The target is ApaG, a Co2+/Mg2+ efflux protein from Flavobacteriales, and the sequence used may be just one domain of it. The binder is a nanobody, numbered sequentially along its chain. All structures and binding outcomes here are computed, and none has been checked by experiment.

Target sequence: MTTALNSGIIISVDSRYEEKFSNPIAKLYLFSYGIRIENKNEGAIQLISRYWKITDSNTHEREVKGEGVIGEKPIIKPGESYTYRSSCDFTTDMGKMSGYYVMKNLESGLNFNVEIPEFSLIVPYKLN

Starting nanobody: EVQLVESGGGLVQAGGSLRLSCVASGIIVSLRDMAWYRQPPGNERDWVATIVLDDTTYADSVKGRFTVSRDNAKNTLYLQMNSLEPEDTATYYCWDENLNIWGQGTLVTVSS

The predicted pose of the binder on its target:
């Protein structure tokens, strides 16, 4: 689990190898990651969009940009948390992800970025 | 060259059922975070349902009436729509969250 505090927002990430969805013989490796976003600000915030940089172990990089997460643009009230789980597929047995969310402070109407801490995605047999 | 192609829309009476299909090429549906959205005439796109791994989630307006599923052999995502109401009238879109890619949409019209 990786955790960071930025702009009054705590982001926690946990990742997991999804063995039953993967096929190493075909070089298909699926990971899931759970995100917890806790609002320590005094005003409500809304998640507007996300940006991901995804790097596999052969140094290939790709980007994902999109509105919301898993179909939602959650509003997180002061002191509350939002959690979701998403997935990422690789053609190698390890990689990493990093990025940011664009958040909107609903009191000021201003957008601001919240960094997502870099986390690794590694099949368990490589962790010894 | 990822493509998502929706089909199965049409005209149906209130209380009826339809099953929408989203056939994918260039991706493997079972490995993707996928969703259904709908756009009512003259309105913005609304989220309907999402599937991540084996977990499905639904908008409150469709819970208990709509079901998302996959057929891995056909690389297809489905939306089963039961107990349809006129307010379900919309163009329905399939979406790959990982790539932020949309299909062309399929129109569902529910008559009263």
């Amino acid at each position: 689990m990786t955790t960071a505090l930025n702009s009054g927002i705590i982001i926690s990430v946990d990742s997991r190898y999804e063995e039953k969805f993967s096929n190493p013989i075909a070089k298909l490796y699926l990971f899931s990651y759970g995100i917890r976003i806790e609002n320590k600000n005094e005003g409500a915030i809304q998640l507007i969009s996300r940006y991901w940089k995804i790097t596999d172990s052969n140094t290939h990089e790709r980007e994902v940009k999109g509105e919301g997460v898993i179909g939602e643009k959650p509003i997180i009230k002061p002191g509350e948390s939002y959690t979701y789980r998403s997935s990422c597929d690789f053609t190698t047995d390890m990689g990493k992800m990093s990025g940011y969310y664009v958040m909107k402070n609903l009191e000021s109407g201003l957008n601001f970025n919240v960094e997502i801490p870099e986390f690794s995605l590694i099949v368990p047999y490589k962790l010894n | 060259e990822v493509q998502l192609v929706e089909s199965g829309g049409g005209l149906v009476q209130a209380g009826g059922s339809l099953r929408l299909s989203c056939v994918a090429s260039g991706i493997i549906v079972s490995l993707r975070d996928m969703a259904w959205y709908r756009q009512p005439p003259g309105n913005e796109r609304d989220w309907v349902a999402t599937i991540v791994l084996d977990d499905t989630t639904y908008a409150d307006s469709v819970k208990g009436r709509f079901t998302v599923s996959r057929d891995n052999a056909k690389n297809t995502l489905y939306l089963q729509m039961n107990s349809l109401e006129p307010e379900d009238t919309a163009t329905y879109y399939c979406w790959d969250e990982n790539l932020n890619i949309w299909g062309q949409g399929t129109l569902v019209t529910v008559s009263s």

The starting design is modelled against several of the target's strands and neighbouring loops. In CDR1, Ile28 and Leu31 rest on the target's Leu28, with Leu31 also reaching Phe21, Leu30 and Asp89. Nanobody Arg32 pairs with that aspartate, and Asp33 hydrogen-bonds to the target's Ser86 and Ser87. CDR2 runs from the target's Ile70 past Ser86 to Glu18, Lys20 and Phe21, while framework Trp47 lies against its Gly71. CDR3 meets the target's Arg50, Lys65, Ile70 and Ser87. Every edit below is made to the nanobody and judged against the best design so far.

How would you rate Glu97→Arg as a change to binding?

Prediction: Very harmful, most likely. Glu97, in CDR3, lies against the target's Arg50 and Ile70, with a hydrogen bond to each. The arginine candidate has no reliable docked structure, so its contacts are unknown. A positive charge placed beside Arg50 is a plausible source of repulsion.

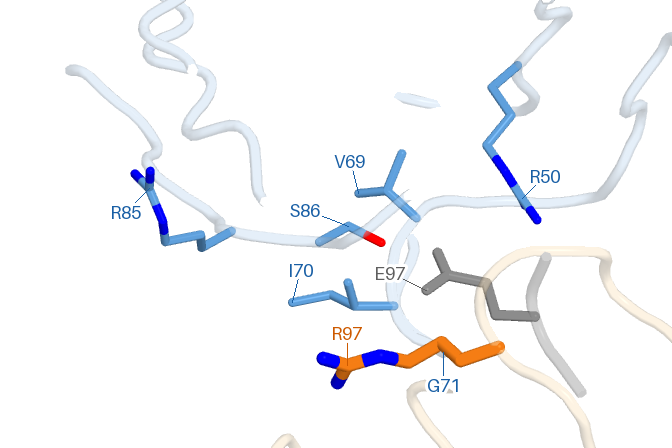
Glu97→Arg near the target's Arg50 and Ile70, with the old side chain gray, the new one orange and target residues blue. Each close-up shows one of several predicted models, with close polar atoms joined by dashes; the text goes by what most predictions agree on, which may be fewer bonds.

What is the net effect on binding of Asp33→Asn?

Prediction: A net loss. Asp33, in CDR1, hydrogen-bonds to the target's Ser86 and Ser87, including the Ser87 backbone. Asparagine is similar in size, yet the candidate cannot be placed with confidence. This suggests that the site prefers a carboxylate, with two accepting oxygens, to a neutral amide.

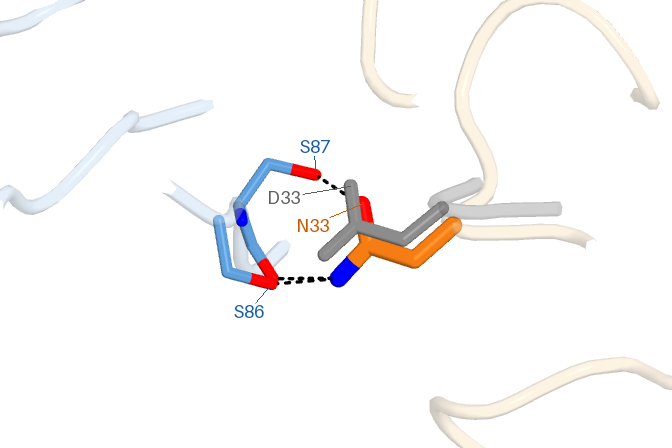
Asp33→Asn with the target's Ser86 and Ser87.

Does Val52→Asn favour binding or disfavour it?

Prediction: It strongly disfavours it. Val52, in CDR2, sits snugly against the target's Ser86, and asparagine leaves the binding position uncertain. Although serine is polar, this spot may be too enclosed for an amide to make up for the water it sheds.

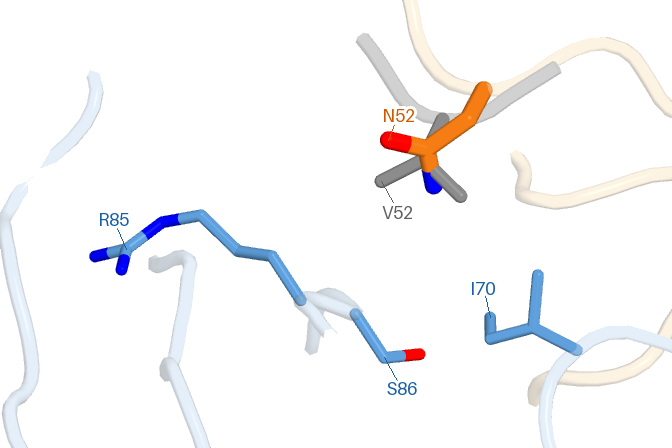
Val52→Asn beside the target's Ile70, Arg85 and Ser86.

Is it true that Asp54→Tyr would leave binding unaffected?

Prediction: Yes, essentially unaffected. Asp54, in CDR2, forms a salt bridge with the target's Lys20 and touches Phe21. Tyrosine gives up the bridge and keeps the Phe21 contact. Either the charge pair contributes little or the aromatic ring compensates for it. Asp54 stays.

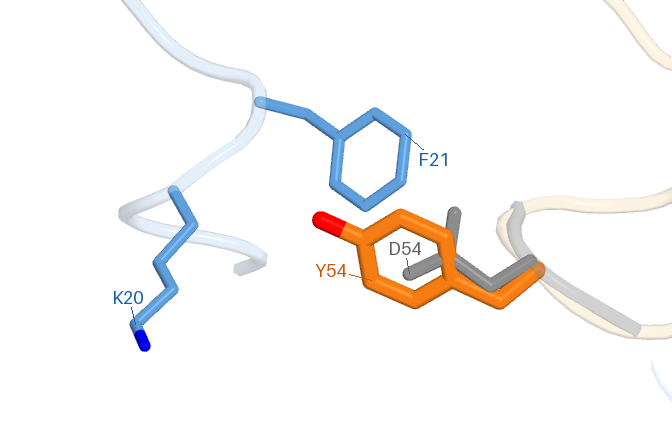
Asp54→Tyr with the target's Lys20 and Phe21.

If the nanobody carried Leu53→Val, would its binding get stronger?

Prediction: Yes, it would get stronger. Both residues at this CDR2 position lean on the target's Glu18 and Phe21, so the contacts alone do not explain the gain. The shorter valine may fit the space with less strain while remaining nonpolar. Val53 is carried forward.

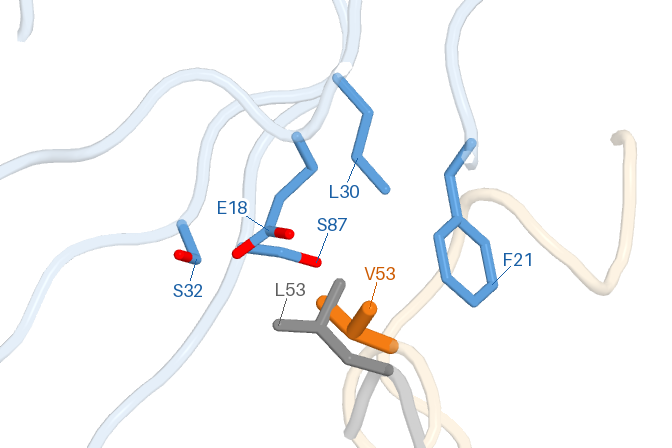
Leu53→Val near the target's Glu18, Phe21 and Leu30.

How does Leu31→Asn rate as a modification to binding?

Prediction: Very harmful, most likely. Leu31, in CDR1, nestles against the target's Leu28, Leu30 and Asp89. With asparagine, no dependable complex emerges. The two target leucines offer a greasy surface, which presumably suits a hydrocarbon side chain much better than an amide.

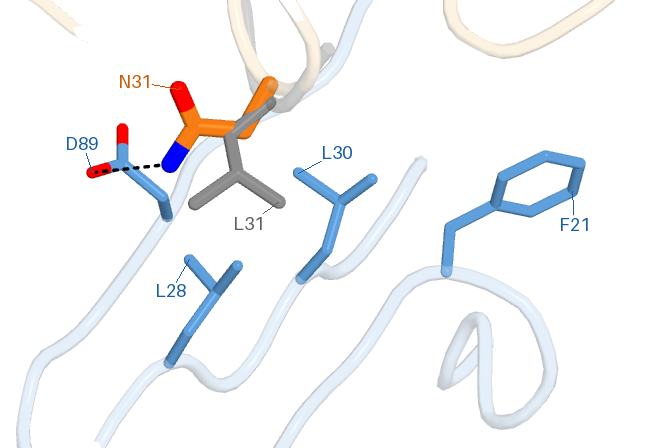
Leu31→Asn among the target's Phe21, Leu28, Leu30 and Asp89.

What happens to binding overall when the best design so far takes on Ser30→Gly?

Prediction: It suffers a net loss. Ser30, in CDR1, only grazes the target's Phe21 and Leu30, and glycine retains just the faint Phe21 contact. So small a difference hardly accounts for the result. Glycine's flexibility may instead loosen the loop that positions Leu31.

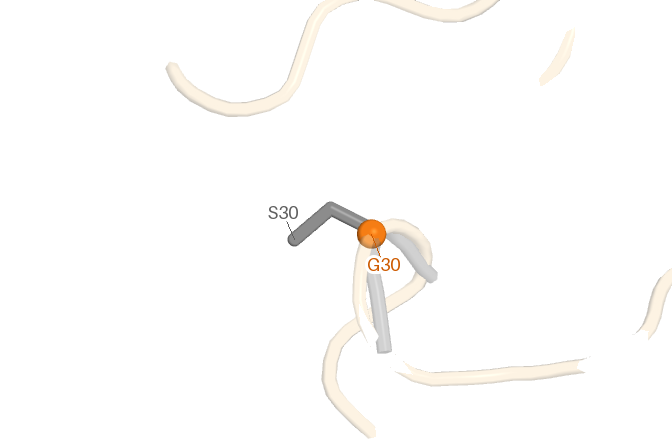
Ser30→Gly, with no target residue near enough to be drawn.

Does Val53→Asn help binding or hinder it?

Prediction: It hinders it greatly. Valine rests on the target's Glu18 and Phe21, whereas the asparagine candidate finds no convincing placement. Asparagine is close in size to the valine and leucine that both dock here, so polarity beside the Phe21 ring is the likelier problem.

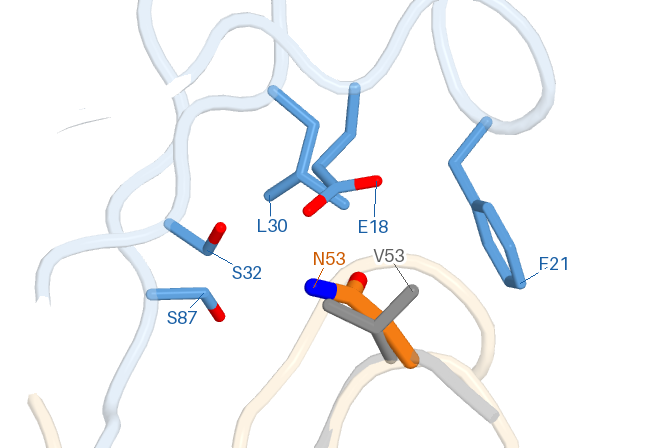
Val53→Asn laid onto the earlier design's pose, near the target's Glu18 and Phe21.

Would binding be unaffected by Thr50→Ser?

Prediction: Yes, it would be about the same. Thr50, in CDR2, presses against the target's Ile70 and hydrogen-bonds to its backbone. Serine, lacking the methyl group, loses that bond and only brushes Ile70. These contacts appear to contribute little, and Thr50 is retained.

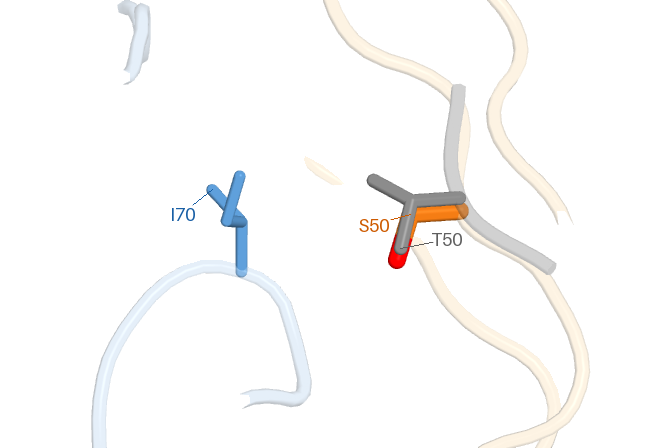
Thr50→Ser with the target's Ile70.

With Ile28→Leu, would the nanobody bind more strongly?

Prediction: No, binding would stay about the same. Isoleucine and leucine at this CDR1 position both lie against the target's Leu28. They have the same size and nonpolar character, and the difference in branching seems unimportant here. Ile28 stays.

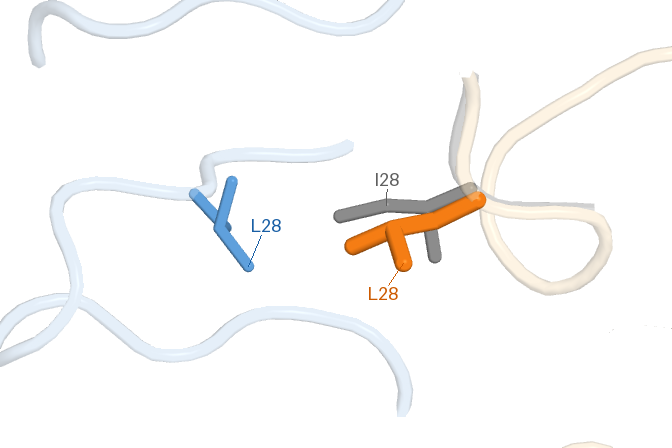
Ile28→Leu in the nanobody, opposite the target's Leu28.

How would you rate the effect of Arg32→Tyr on binding?

Prediction: Harmful, most likely. Arg32, in CDR1, makes a salt bridge with the target's Asp89. Tyrosine instead lies on the target's Phe21 and Leu30 and hydrogen-bonds to the Phe21 backbone. Meanwhile, nanobody Ile28 loses its hold on target Leu28, and Leu31 loses both target leucines. The bulky ring seems to win its own contacts by displacing its neighbours.

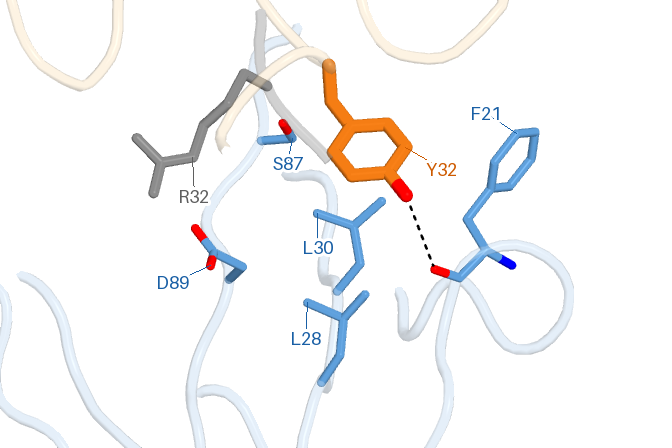
Arg32→Tyr among the target's Phe21, Leu28, Leu30, Ser87 and Asp89.

What net change in binding follows from Ile28→Gln?

Prediction: No appreciable change. Glutamine makes only glancing contact with the target's Leu28, where isoleucine sat closely. Elsewhere, nanobody Asn98 gains a hydrogen bond to the target's Arg50 and contact with Val64, while Asp33 stops packing against Ser86 and Asn100 loses its bond to the Lys65 backbone. These shifts may cancel out, but position 28 looks tolerant. Ile28 is kept.

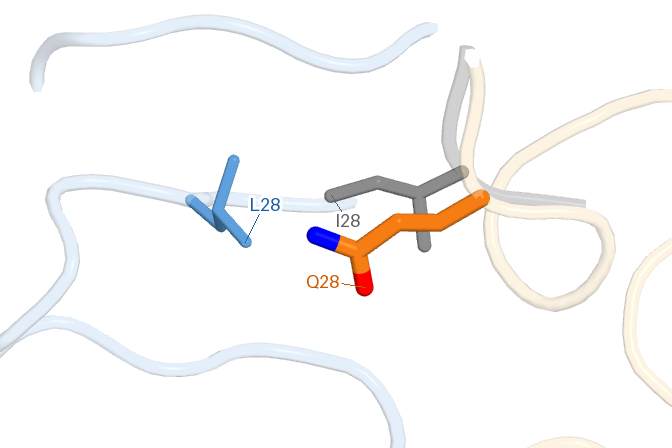
Ile28→Gln with the target's Leu28.

Is binding favoured or disfavoured by Val53→Trp?

Prediction: Heavily disfavoured. Valine's fit against the target's Glu18 and Phe21 gives way to a complex that cannot be modelled reliably. Tryptophan is probably too large. Taken with the leucine and asparagine results, this points to a pocket that prefers something both small and nonpolar.

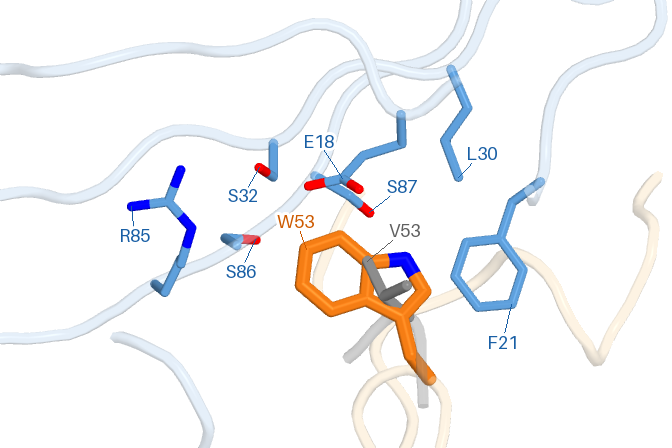
Val53→Trp near the target's Glu18, Phe21, Leu30 and Ser87.

Is it true that Glu97→Asp would make no difference to binding?

Prediction: No, binding would rise. In the best design so far, Glu97 has a salt bridge to the target's Arg50 and also bonds to it through its own backbone. Aspartate keeps both links but gives up close packing on Arg50 and Ile70, along with the bond to the Ile70 backbone. Nanobody Asn100 also loses its bond to target Lys65. Fewer contacts do not explain a gain, though a shorter side chain may hold the charge pair with less loss of freedom. Asp97 is carried forward.

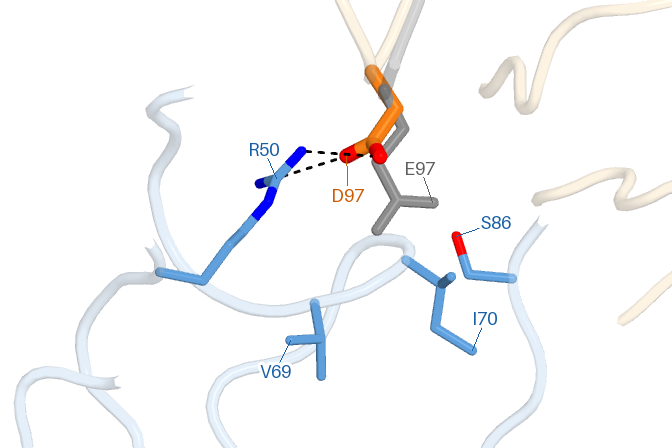
Glu97→Asp beside the target's Arg50, Val69, Ile70 and Ser86.

If Leu31→Phe were introduced, would binding strengthen?

Prediction: No, it would weaken sharply instead. Leucine fits against the target's Leu28, Leu30 and Asp89, but phenylalanine yields no trustworthy binding geometry. Being hydrophobic is apparently not enough, and the larger, rigid ring may not fit this patch.

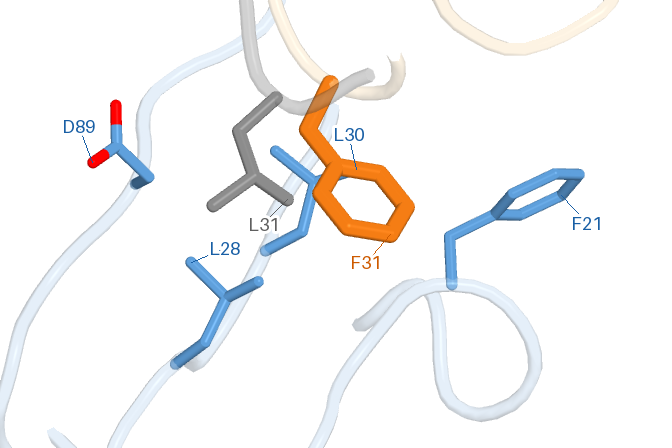
Leu31→Phe among the target's Phe21, Leu28, Leu30 and Asp89.

How does Arg32→His rate as a change to binding?

Prediction: Beneficial, most likely. Histidine abandons the salt bridge with the target's Asp89 and only skims Ser87 and Asp89, so direct contacts do not account for the improvement. Unlike tyrosine, it leaves the neighbouring hydrophobic contacts intact, which suggests that a compact residue sits more easily here. His32 is carried forward.

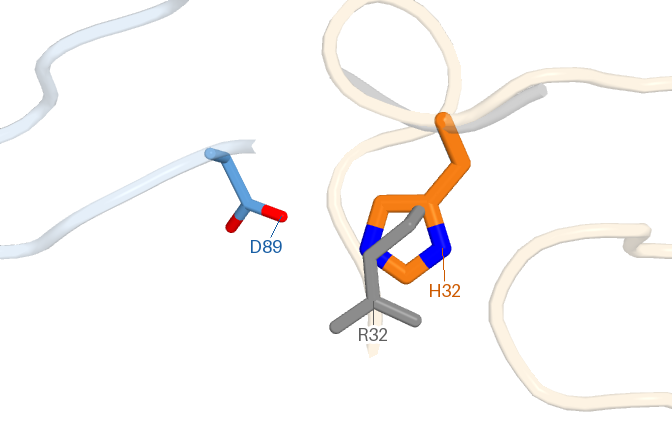
Arg32→His with the target's Asp89.

What is the net effect of Leu31→Asn now that Asp97 and His32 are in place?

Prediction: A large net loss. This time the candidate can be placed, and asparagine keeps contact with the target's Leu28 while losing Leu30 and Asp89. Nanobody Ile28 also comes away from target Leu28. A hydrogen bond gained between nanobody Asn98 and the target's Ser87 backbone does not appear to compensate. The result supports a need for leucine's nonpolar fit.

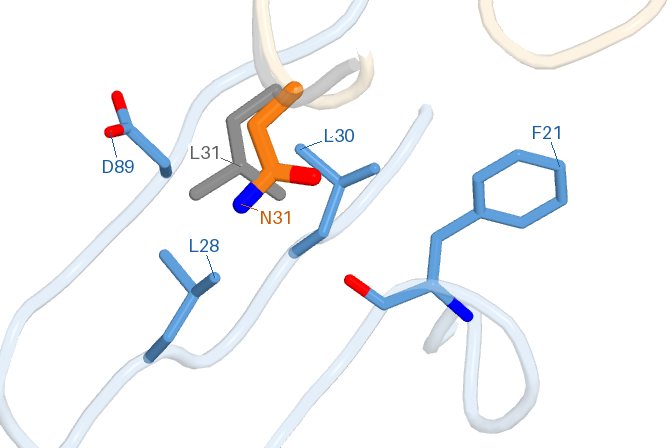
Leu31→Asn with the target's Phe21, Leu28, Leu30 and Asp89.

Does Asn100→Gln work for binding or against it?

Prediction: It works for it. Asn100, in CDR3, lightly touches the target's Lys65 and Gly66. The longer glutamine also reaches Arg50 and Val64, again lightly, while nanobody Asp97 loses its backbone hydrogen bond to Arg50. The added reach may help, though such faint contacts leave the cause uncertain. Gln100 is carried forward.

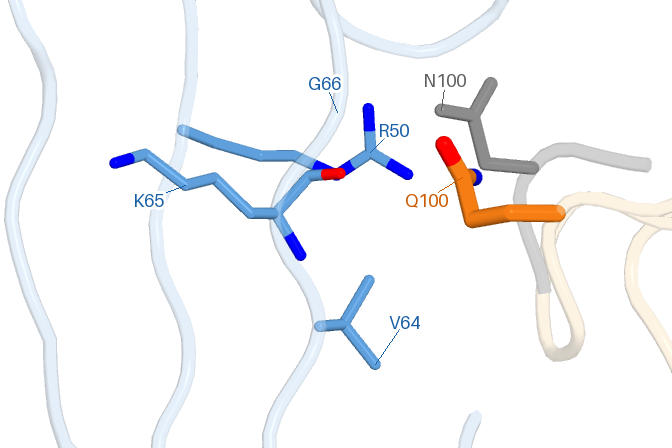
Asn100→Gln near the target's Arg50, Val64, Lys65 and Gly66.

The best design overall combines Leu53→Val, Glu97→Asp, Arg32→His and Asn100→Gln. It is predicted to bind far better than the starting nanobody, and its interface is modelled with confidence.

Final nanobody: EVQLVESGGGLVQAGGSLRLSCVASGIIVSLHDMAWYRQPPGNERDWVATIVVDDTTYADSVKGRFTVSRDNAKNTLYLQMNSLEPEDTATYYCWDDNLQIWGQGTLVTVSS

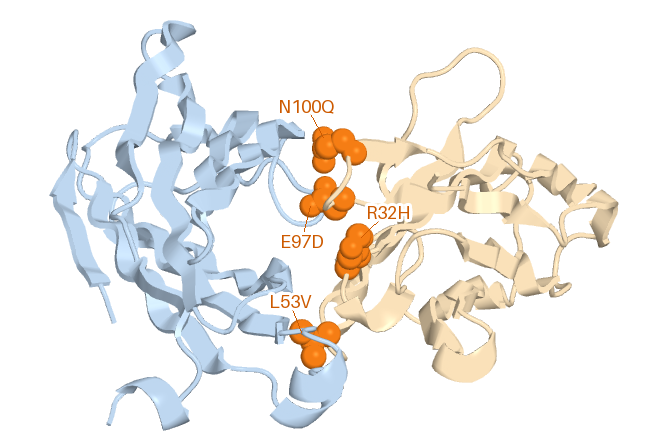
The whole final complex, with the target pale blue, the nanobody pale orange and the side chains that differ from the start as orange spheres.

Against this target, the predictions favour closely fitting aliphatic side chains at three nanobody positions: leucine at 31 on the target's Leu28 and Leu30, valine at 52 against Ser86, and valine at 53 against Glu18 and Phe21. They also favour two aspartates, one at 33 bonding to the target's Ser86 and Ser87, and one at 97 pairing with Arg50. Histidine at 32 and glutamine at 100 are preferred despite their light contacts, while positions 28, 50 and 54 tolerate the substitutions tried.

The changes to avoid, by these predictions, are asparagine at 31, 33, 52 or 53, large aromatic rings at 31, 32 or 53, glycine at 30, and a positive charge at 97. Salt bridges to the target's Lys20 and Asp89 appear dispensable, whereas the predictions favour keeping an acidic side chain opposite its Arg50.